Student: Which surface does this nanobody cover?

Tutor: A helical face, mixing charged and nonpolar side chains, on the lysozyme inhibitor LprI-like N-terminal domain-containing protein from unclassified Hydrogenophilales. Every structure and change in binding we discuss is computed, not measured.

Student: I number each chain sequentially, without an antibody scheme.

The target is: MNKAAFFIVVVMAAAGAHADPCTTQKNTIEINECGRLTLAKKDKELNVAFQRLLKSLSFQEEGDVTDYEKVRFALREAQRNWVKYRDSDCSGKLALAGTATMRGAIYNGCLIEHTEQRTGELNKWAEN

The starting binder, our first parent, is: QVQLVESGGGLVQPGGSLRLSCAASGFTIEDYAMSWVRQAPGEGFEWVSSITILGDTHDGDSAKGRFTTSRDDAKNTLYLQMSNLQPEDTGVYYCATSTGLTGNVELDSWGQGTQVTVSS

Computed backbone of the complex, before any changes:
């Protein structure tokens, strides 16, 4: 009821800025803000998928020979490495854009695309 | 079932130091971006600092050079080391988490806060 109704938009320092699906915006400032908010939503969806996967791997049934602690450890390592990969890859896209007006939109588009793809991978991770 | 409990606040003289702790239960803090936020009397909330799942920290303007955010994943605890405290640092300090990786999202869960008072 009380402080739970307050939301703070934390200003990030590490990540830059962004493009599609924000093509309906009128100017670069609005496009970059739309990209920032979209990325925040996709980051949230990704971590929900990740936590669901970790939770599904935390219960040991009788006769199950899988070392789930080791599986979860490897998944956390993979997720950290993936974040480093995404950030580095998109930094390359940002650098490729040089001084272009839309460089922020290109950067955010890269981050969003990777994040959506990773969410899909995690949703299928335990399949075949 | 998520709980965040801040502690370590108190009364300190200008120039002094404090270390705040935020003990988390019901979730694993190493998987989330975590933030410190403060509220001075009669004012809105001010972002202080955030830490990503990679351990990279990002500081608000008021915190740069004076405050250090860290975490101990084994203890599931977030820390804020504050130095060279000034009267304008007086307020209630909260730790909070978002469900995103970068801390650039809504803060979904909050602690109760710990009071920091900087006064001679």
């Amino acid at each position: 009821m009380n402080k739970a109704a307050f939301f703070i938009v934390v200003v990030m320092a590490a990540a830059g800025a962004h493009a599609d699906p924000c093509t309906t915006q009128k100017n670069t400032i609005e496009i970059n803000e739309c990209g920032r908010l979209t990325l925040a939503k996709k980051d949230k969806e990704l971590n929900v998928a990740f936590q669901r996967l970790l939770k599904s791997l935390s219960f040991q049934e009788e006769g199950d020979v899988t070392d789930y602690e080791k599986v979860r450890f490897a998944l956390r390592e993979a997720q950290r490495n993936w974040v480093k990969y995404r950030d580095s890859d998109c930094s390359g896209k940002l650098a490729l854009a040089g001084t272009a007006t839309m460089r922020g939109a290109i950067y955010n588009g890269c981050l969003i695309e990777h994040t959506e793809q990773r969410t899909g991978e995690l949703n299928k991770w335990a399949e075949n | 079932q998520v709980q965040l409990v801040e502690s370590g606040g108190g009364l300190v003289q200008p120039g002094g130091s404090l270390r705040l702790s935020c003990a988390a239960s019901g979730f694993t803090i190493e998987d989330y971006a975590m933030s410190w936020v403060r509220q001075a009397p009669g004012e809105g909330f001010e972002w202080v600092s955030s830490i990503t799942i990679l351990g990279d920290t990002h500081d608000g303007d008021s915190a740069k050079g004076r405050f250090t955010t860290s975490r101990d994943d084994a203890k599931n605890t977030l820390y804020l080391q504050m130095s060279n405290l000034q009267p304008e640092d007086t307020g209630v300090y909260y730790c909070a988490t978002s469900t995103g990786l970068t801390g650039n999202v809504e803060l979904d869960s909050w602690g109760q806060g710990t009071q920091v008072t900087v006064s001679s």

Would you expect I53N/G100K/L101V to help it engage? Binder I53 grazes target R80 and V83, G100 brushes D43 and K44, and L101 rests against L46 and N47.

Tutor: No, it should hinder engagement severely. No reliable pose emerges, so no single swap can be blamed.

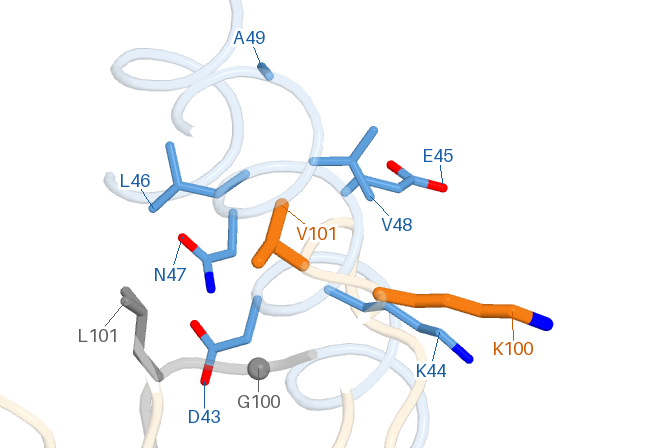
L101V and G100K overlaid on the parent's pose near target D43, K44, L46 and N47, with old side chains gray, new ones orange and target residues blue. In every panel, a dashed line is a polar contact in that particular model; a bond that most other predictions lack is treated as absent in the text.

Student: How does E30K/G100E/N104K compare with the parent? Binder E30 lies against target R76 and pairs with R80, while G100 and N104 make only glancing contact.

Tutor: Its predicted affinity falls far short, with no convincing pose. Lysine facing two arginines may contribute through repulsion.

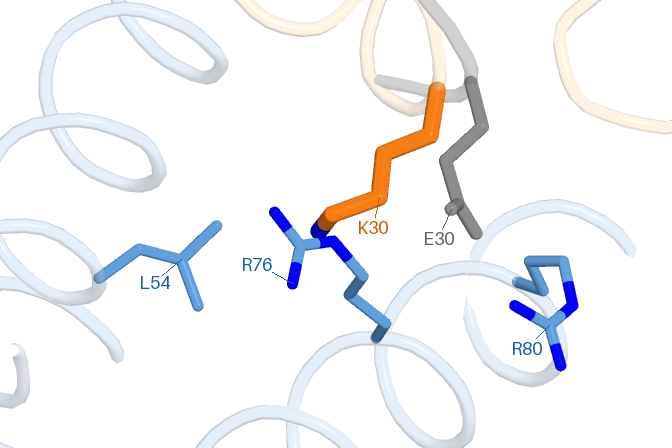
E30K overlaid on the parent's pose near target L54, R76 and R80.

Student: Is S35Y/V105F expected to strengthen binding? Binder S35 has no lasting contact, and V105 sits against target A40.

Tutor: No, binding is predicted to weaken. The pose shifts and neither new ring holds onto the target, so losing the valine's fit may matter.

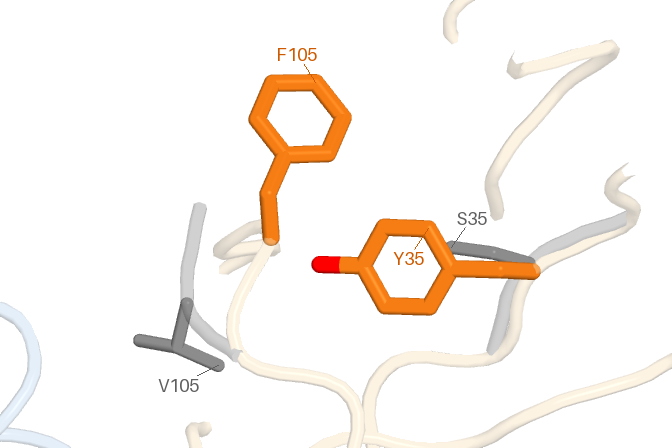
V105F and S35Y, with the parent overlaid on the new pose and no target residue close enough to draw.

Student: Is T99S/N104D/L107M predicted to bind more weakly or more strongly? Binder T99 meets target K44 and has a backbone hydrogen bond with N47, N104 skims A40, and L107 has no steady partner.

Tutor: Much more weakly, by prediction. Its placement is uncertain, leaving the cause open.

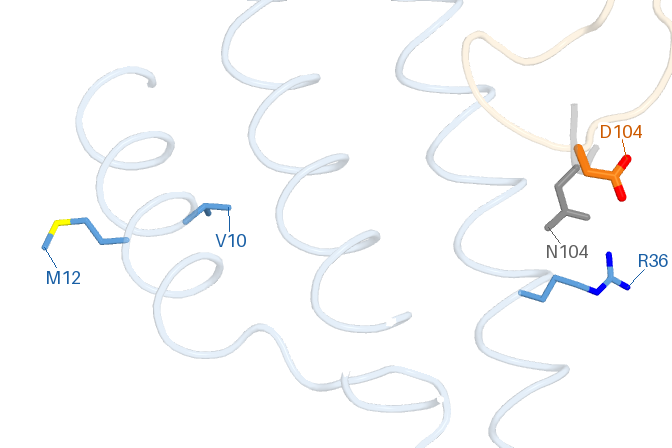
N104D with target V10, M12 and R36.

Student: Is Y32S/G100H/D108Q an upgrade or a downgrade? Binder Y32 leans on target Q51, G100 brushes D43 and K44, and D108 forms a salt bridge with K44.

Tutor: A large predicted downgrade, without a dependable pose. Removing both a ring and a charge pair could be costly.

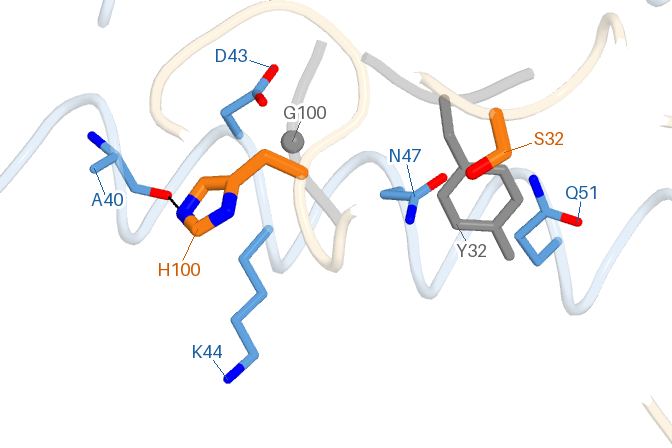
G100H and Y32S with target D43, K44, N47 and Q51.

Student: What's the verdict on N104L/D108L? These binder residues skim target A40 and pair with K44, respectively.

Tutor: Unfavourable, with weaker predicted binding and no settled pose. Leucine cannot keep the salt bridge, which may be part of the reason.

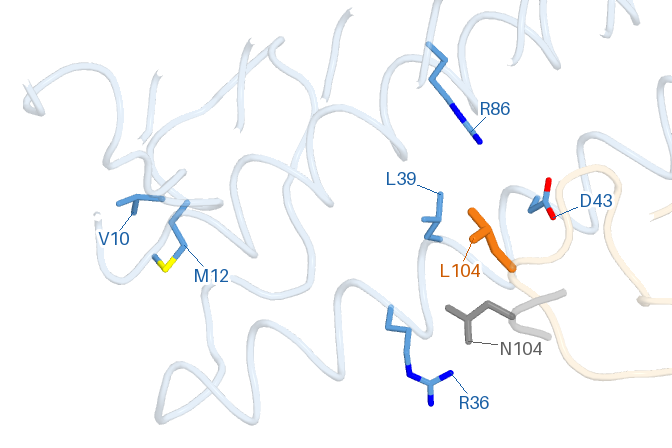
N104L with target R36, L39, D43 and R86.

Student: Would you expect E30F/L101V/L107A to help? Binder E30 meets target R76 and R80, L101 meets L46 and N47, and L107 has no regular contact.

Tutor: No, it should hinder engagement. F30 lies against target R80 and V101 against V83, while binder D31 trades packing on Q51 for R76. The ring may be a poor substitute for an acid beside arginines.

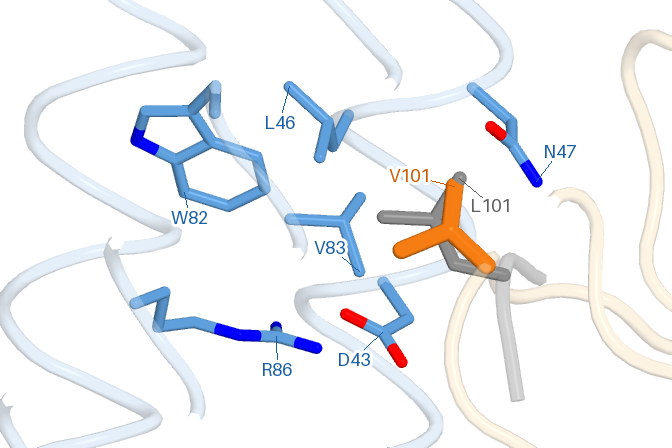
L101V with target L46, N47 and V83.

Student: How does D31W/L101F/T102H compare with the parent? Binder D31 hydrogen-bonds with target N47 and Q51 and pairs with R76, L101 touches L46 and N47, and T102 hydrogen-bonds to D43.

Tutor: It outperforms the parent in predicted affinity and takes its place. In a shifted pose, W31 lies against target F50, R76 and R80. F101 keeps L46 and N47, adds F50, Q79 and V83, and makes backbone hydrogen bonds with D43 and R86. H102 reaches L39 and L111, with a backbone bond to D43.

Elsewhere, binder I53 settles against target V83, T99 bonds to A40's backbone, Y32 exchanges packing on Q51 for a hydrogen bond, and E30 loses its packing against R76. The larger rings probably bury more nonpolar surface, though no swap earns the credit alone.

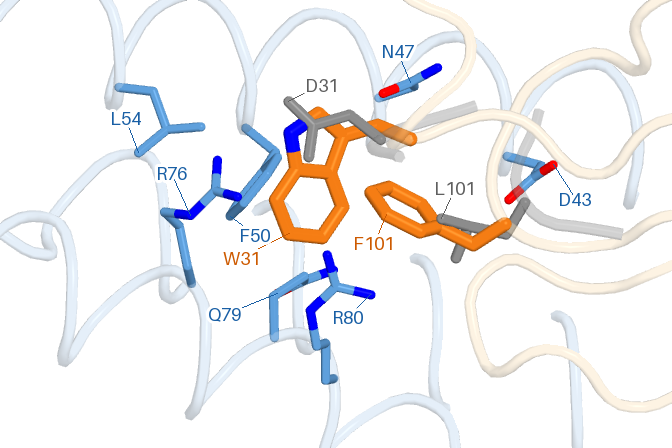
L101F and D31W with target N47, F50, R76, Q79 and R80.

Student: Is E30S/G100M/F101A predicted to strengthen this new parent's binding? Binder E30 pairs with target R76 and R80, G100 has a backbone bond with D43, and F101 covers the patch around F50.

Tutor: No, binding is expected to weaken sharply, and no trustworthy pose appears. Stripping away the ring and the acid plausibly removes two anchors.

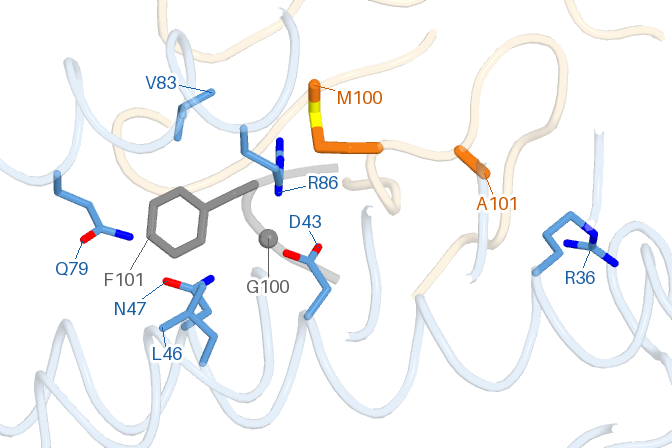
F101A and G100M overlaid on the parent's pose near target D43, L46, Q79 and V83.

Student: Is I53Y/L54F expected to bind more weakly or more strongly? Binder I53 touches target V83, and binder L54 touches R80, V83 and K84.

Tutor: Far more weakly, the prediction says. The pose is unresolved, but two rings may crowd CDR2 against the helix.

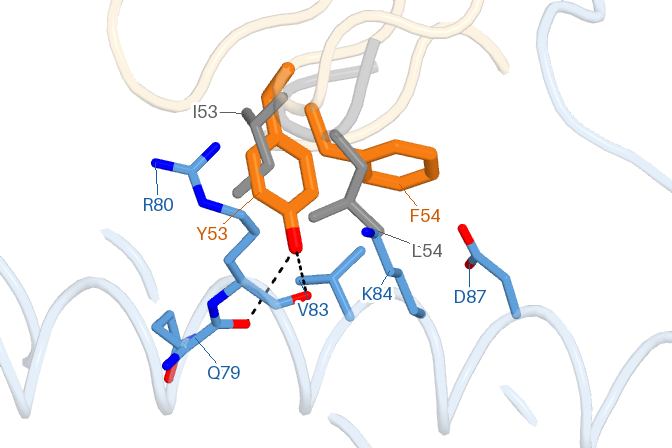
L54F and I53Y with target R80, V83 and K84.

Student: Is Y32L/V105L/L107Y an upgrade or a downgrade? Binder Y32 hydrogen-bonds to target Q51, V105 nestles against R36, L39 and A40, and L107 still lacks a partner.

Tutor: A steep computed downgrade, with no reliable placement. Leucine lacks tyrosine's hydroxyl, and may also fit poorly where the smaller valine sits.

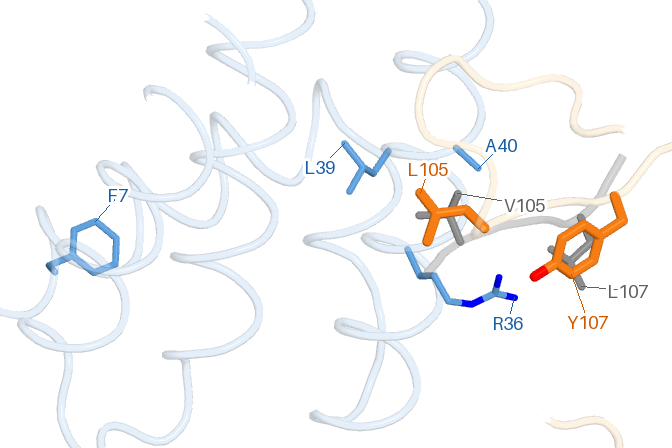
V105L and L107Y with target R36, L39 and A40.

Student: What's the verdict on H102V/G103F? Binder H102 touches target L39 and L111 and has a backbone bond with D43, while G103 makes no lasting contact.

Tutor: Favourable: predicted binding improves, and this becomes the parent. V102 keeps the backbone bond and rests against target L39 and D43. F103 finds no steady partner, so the contacts don't clearly explain the gain.

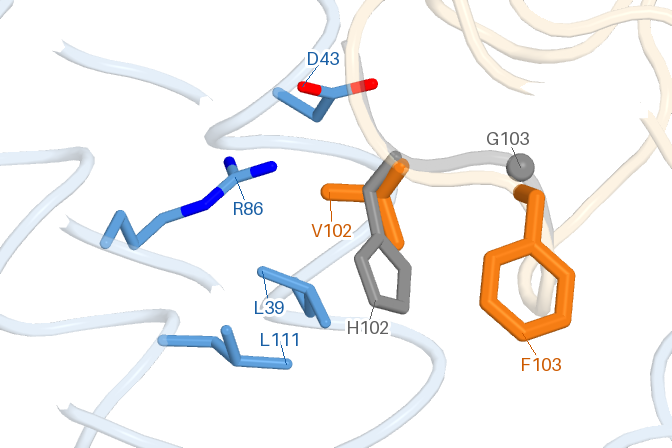
H102V and G103F with target L39, D43, R86 and L111.

Student: Would you expect W31D/V102T/L107F to help? Binder W31 covers the target's F50, L54, R76 and R80, V102 meets L39 and D43, and L107 remains unengaged.

Tutor: No, it should hinder engagement greatly. D31 touches target F50 and regains its Q51 hydrogen bond and R76 salt bridge, while T102 bonds with D43 and R86. The pose shifts, and binder T99 and G100 lose their bonds to D43. The polar contacts probably cannot replace the tryptophan's broad cover, though the other swaps may contribute.

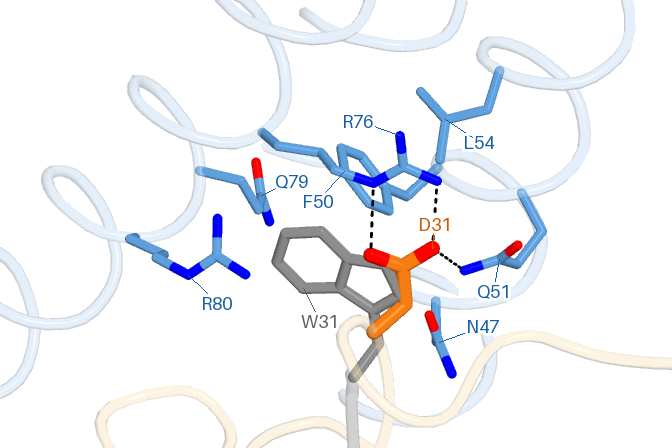
W31D with target F50, Q51, R76 and R80.

Student: How does I53L/V102Y/L107I compare with the parent? Binder I53 has a backbone bond with target R80, V102 sits against L39 and D43, and L107 holds nothing steadily.

Tutor: It falls well short in predicted affinity, a large loss with no credible pose. Tyrosine might be too long for position 102, but that is a guess.

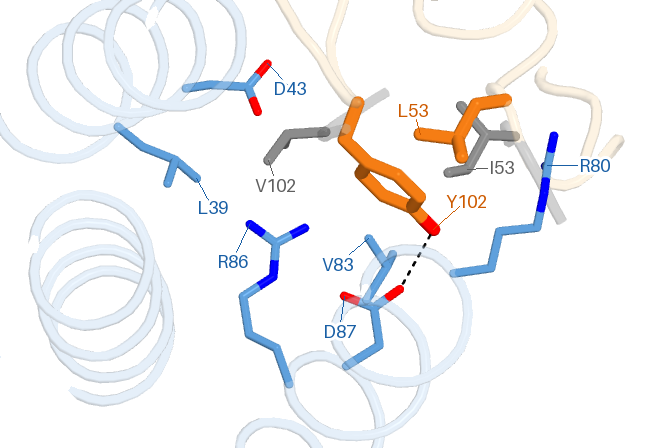
V102Y and I53L with target L39, D43, R80 and V83.

Student: Is L54S/V102H expected to strengthen binding? Binder L54 lies across target R80, V83 and K84, and V102 against L39 and D43.

Tutor: Yes, binding is predicted to get stronger, and both swaps are kept. S54 touches only target K84, while H102 reaches L39, R86 and L111 and retains the backbone bond with D43. As the pose shifts, binder I53 gains packing against Q79 and R80, and W31 against Q51. Binder T99 and G100 lose their D43 bonds here too, so those seem dispensable. Perhaps the smaller serine lets CDR2 resettle while histidine spans more surface, but their effects cannot be separated.

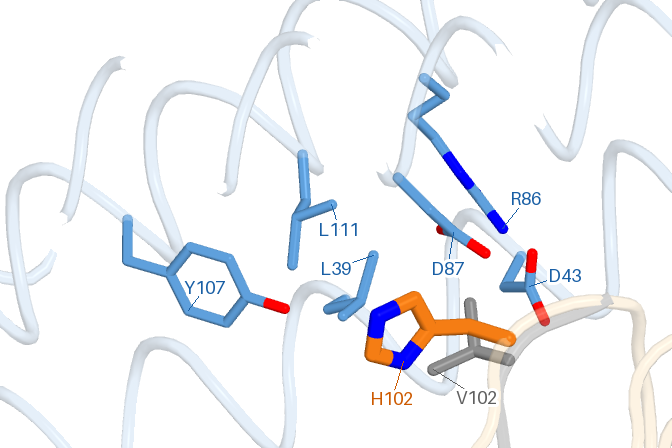
V102H with target L39, D43, R86 and L111.

Student: Which design is best overall?

Tutor: That one, carrying D31W/L54S/L101F/T102H/G103F relative to the start. Its predicted binding is far better, and its interface is modelled with confidence.

Its sequence is: QVQLVESGGGLVQPGGSLRLSCAASGFTIEWYAMSWVRQAPGEGFEWVSSITISGDTHDGDSAKGRFTTSRDDAKNTLYLQMSNLQPEDTGVYYCATSTGFHFNVELDSWGQGTQVTVSS

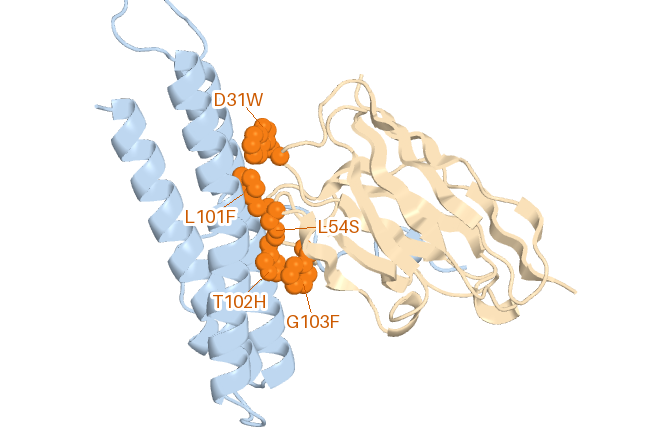
The whole final complex, with the target pale blue, the binder pale orange and side chains that differ from the start as orange spheres.

Student: So what does this target want from a binder?

Tutor: The predictions favour aromatic rings at binder positions 31 and 101, both meeting target F50, with tryptophan extending to R76 and R80 and phenylalanine to L46 and V83. At 102 they favour histidine or valine against target L39, with a backbone bond to D43. Around that core, the best design has acids at binder 30 and 56 facing target R76, R80 and K84, tyrosine at 32 bonding to Q51, and compact branched side chains at 53 and 105. Serine suffices at binder 54.

They disfavour variants that remove the acid at 30, shrink 31 or 101, replace glycine at 100, enlarge 105 or put rings at 53 and 54. Each of those swaps comes bundled with others, so treat them as cautions rather than isolated effects.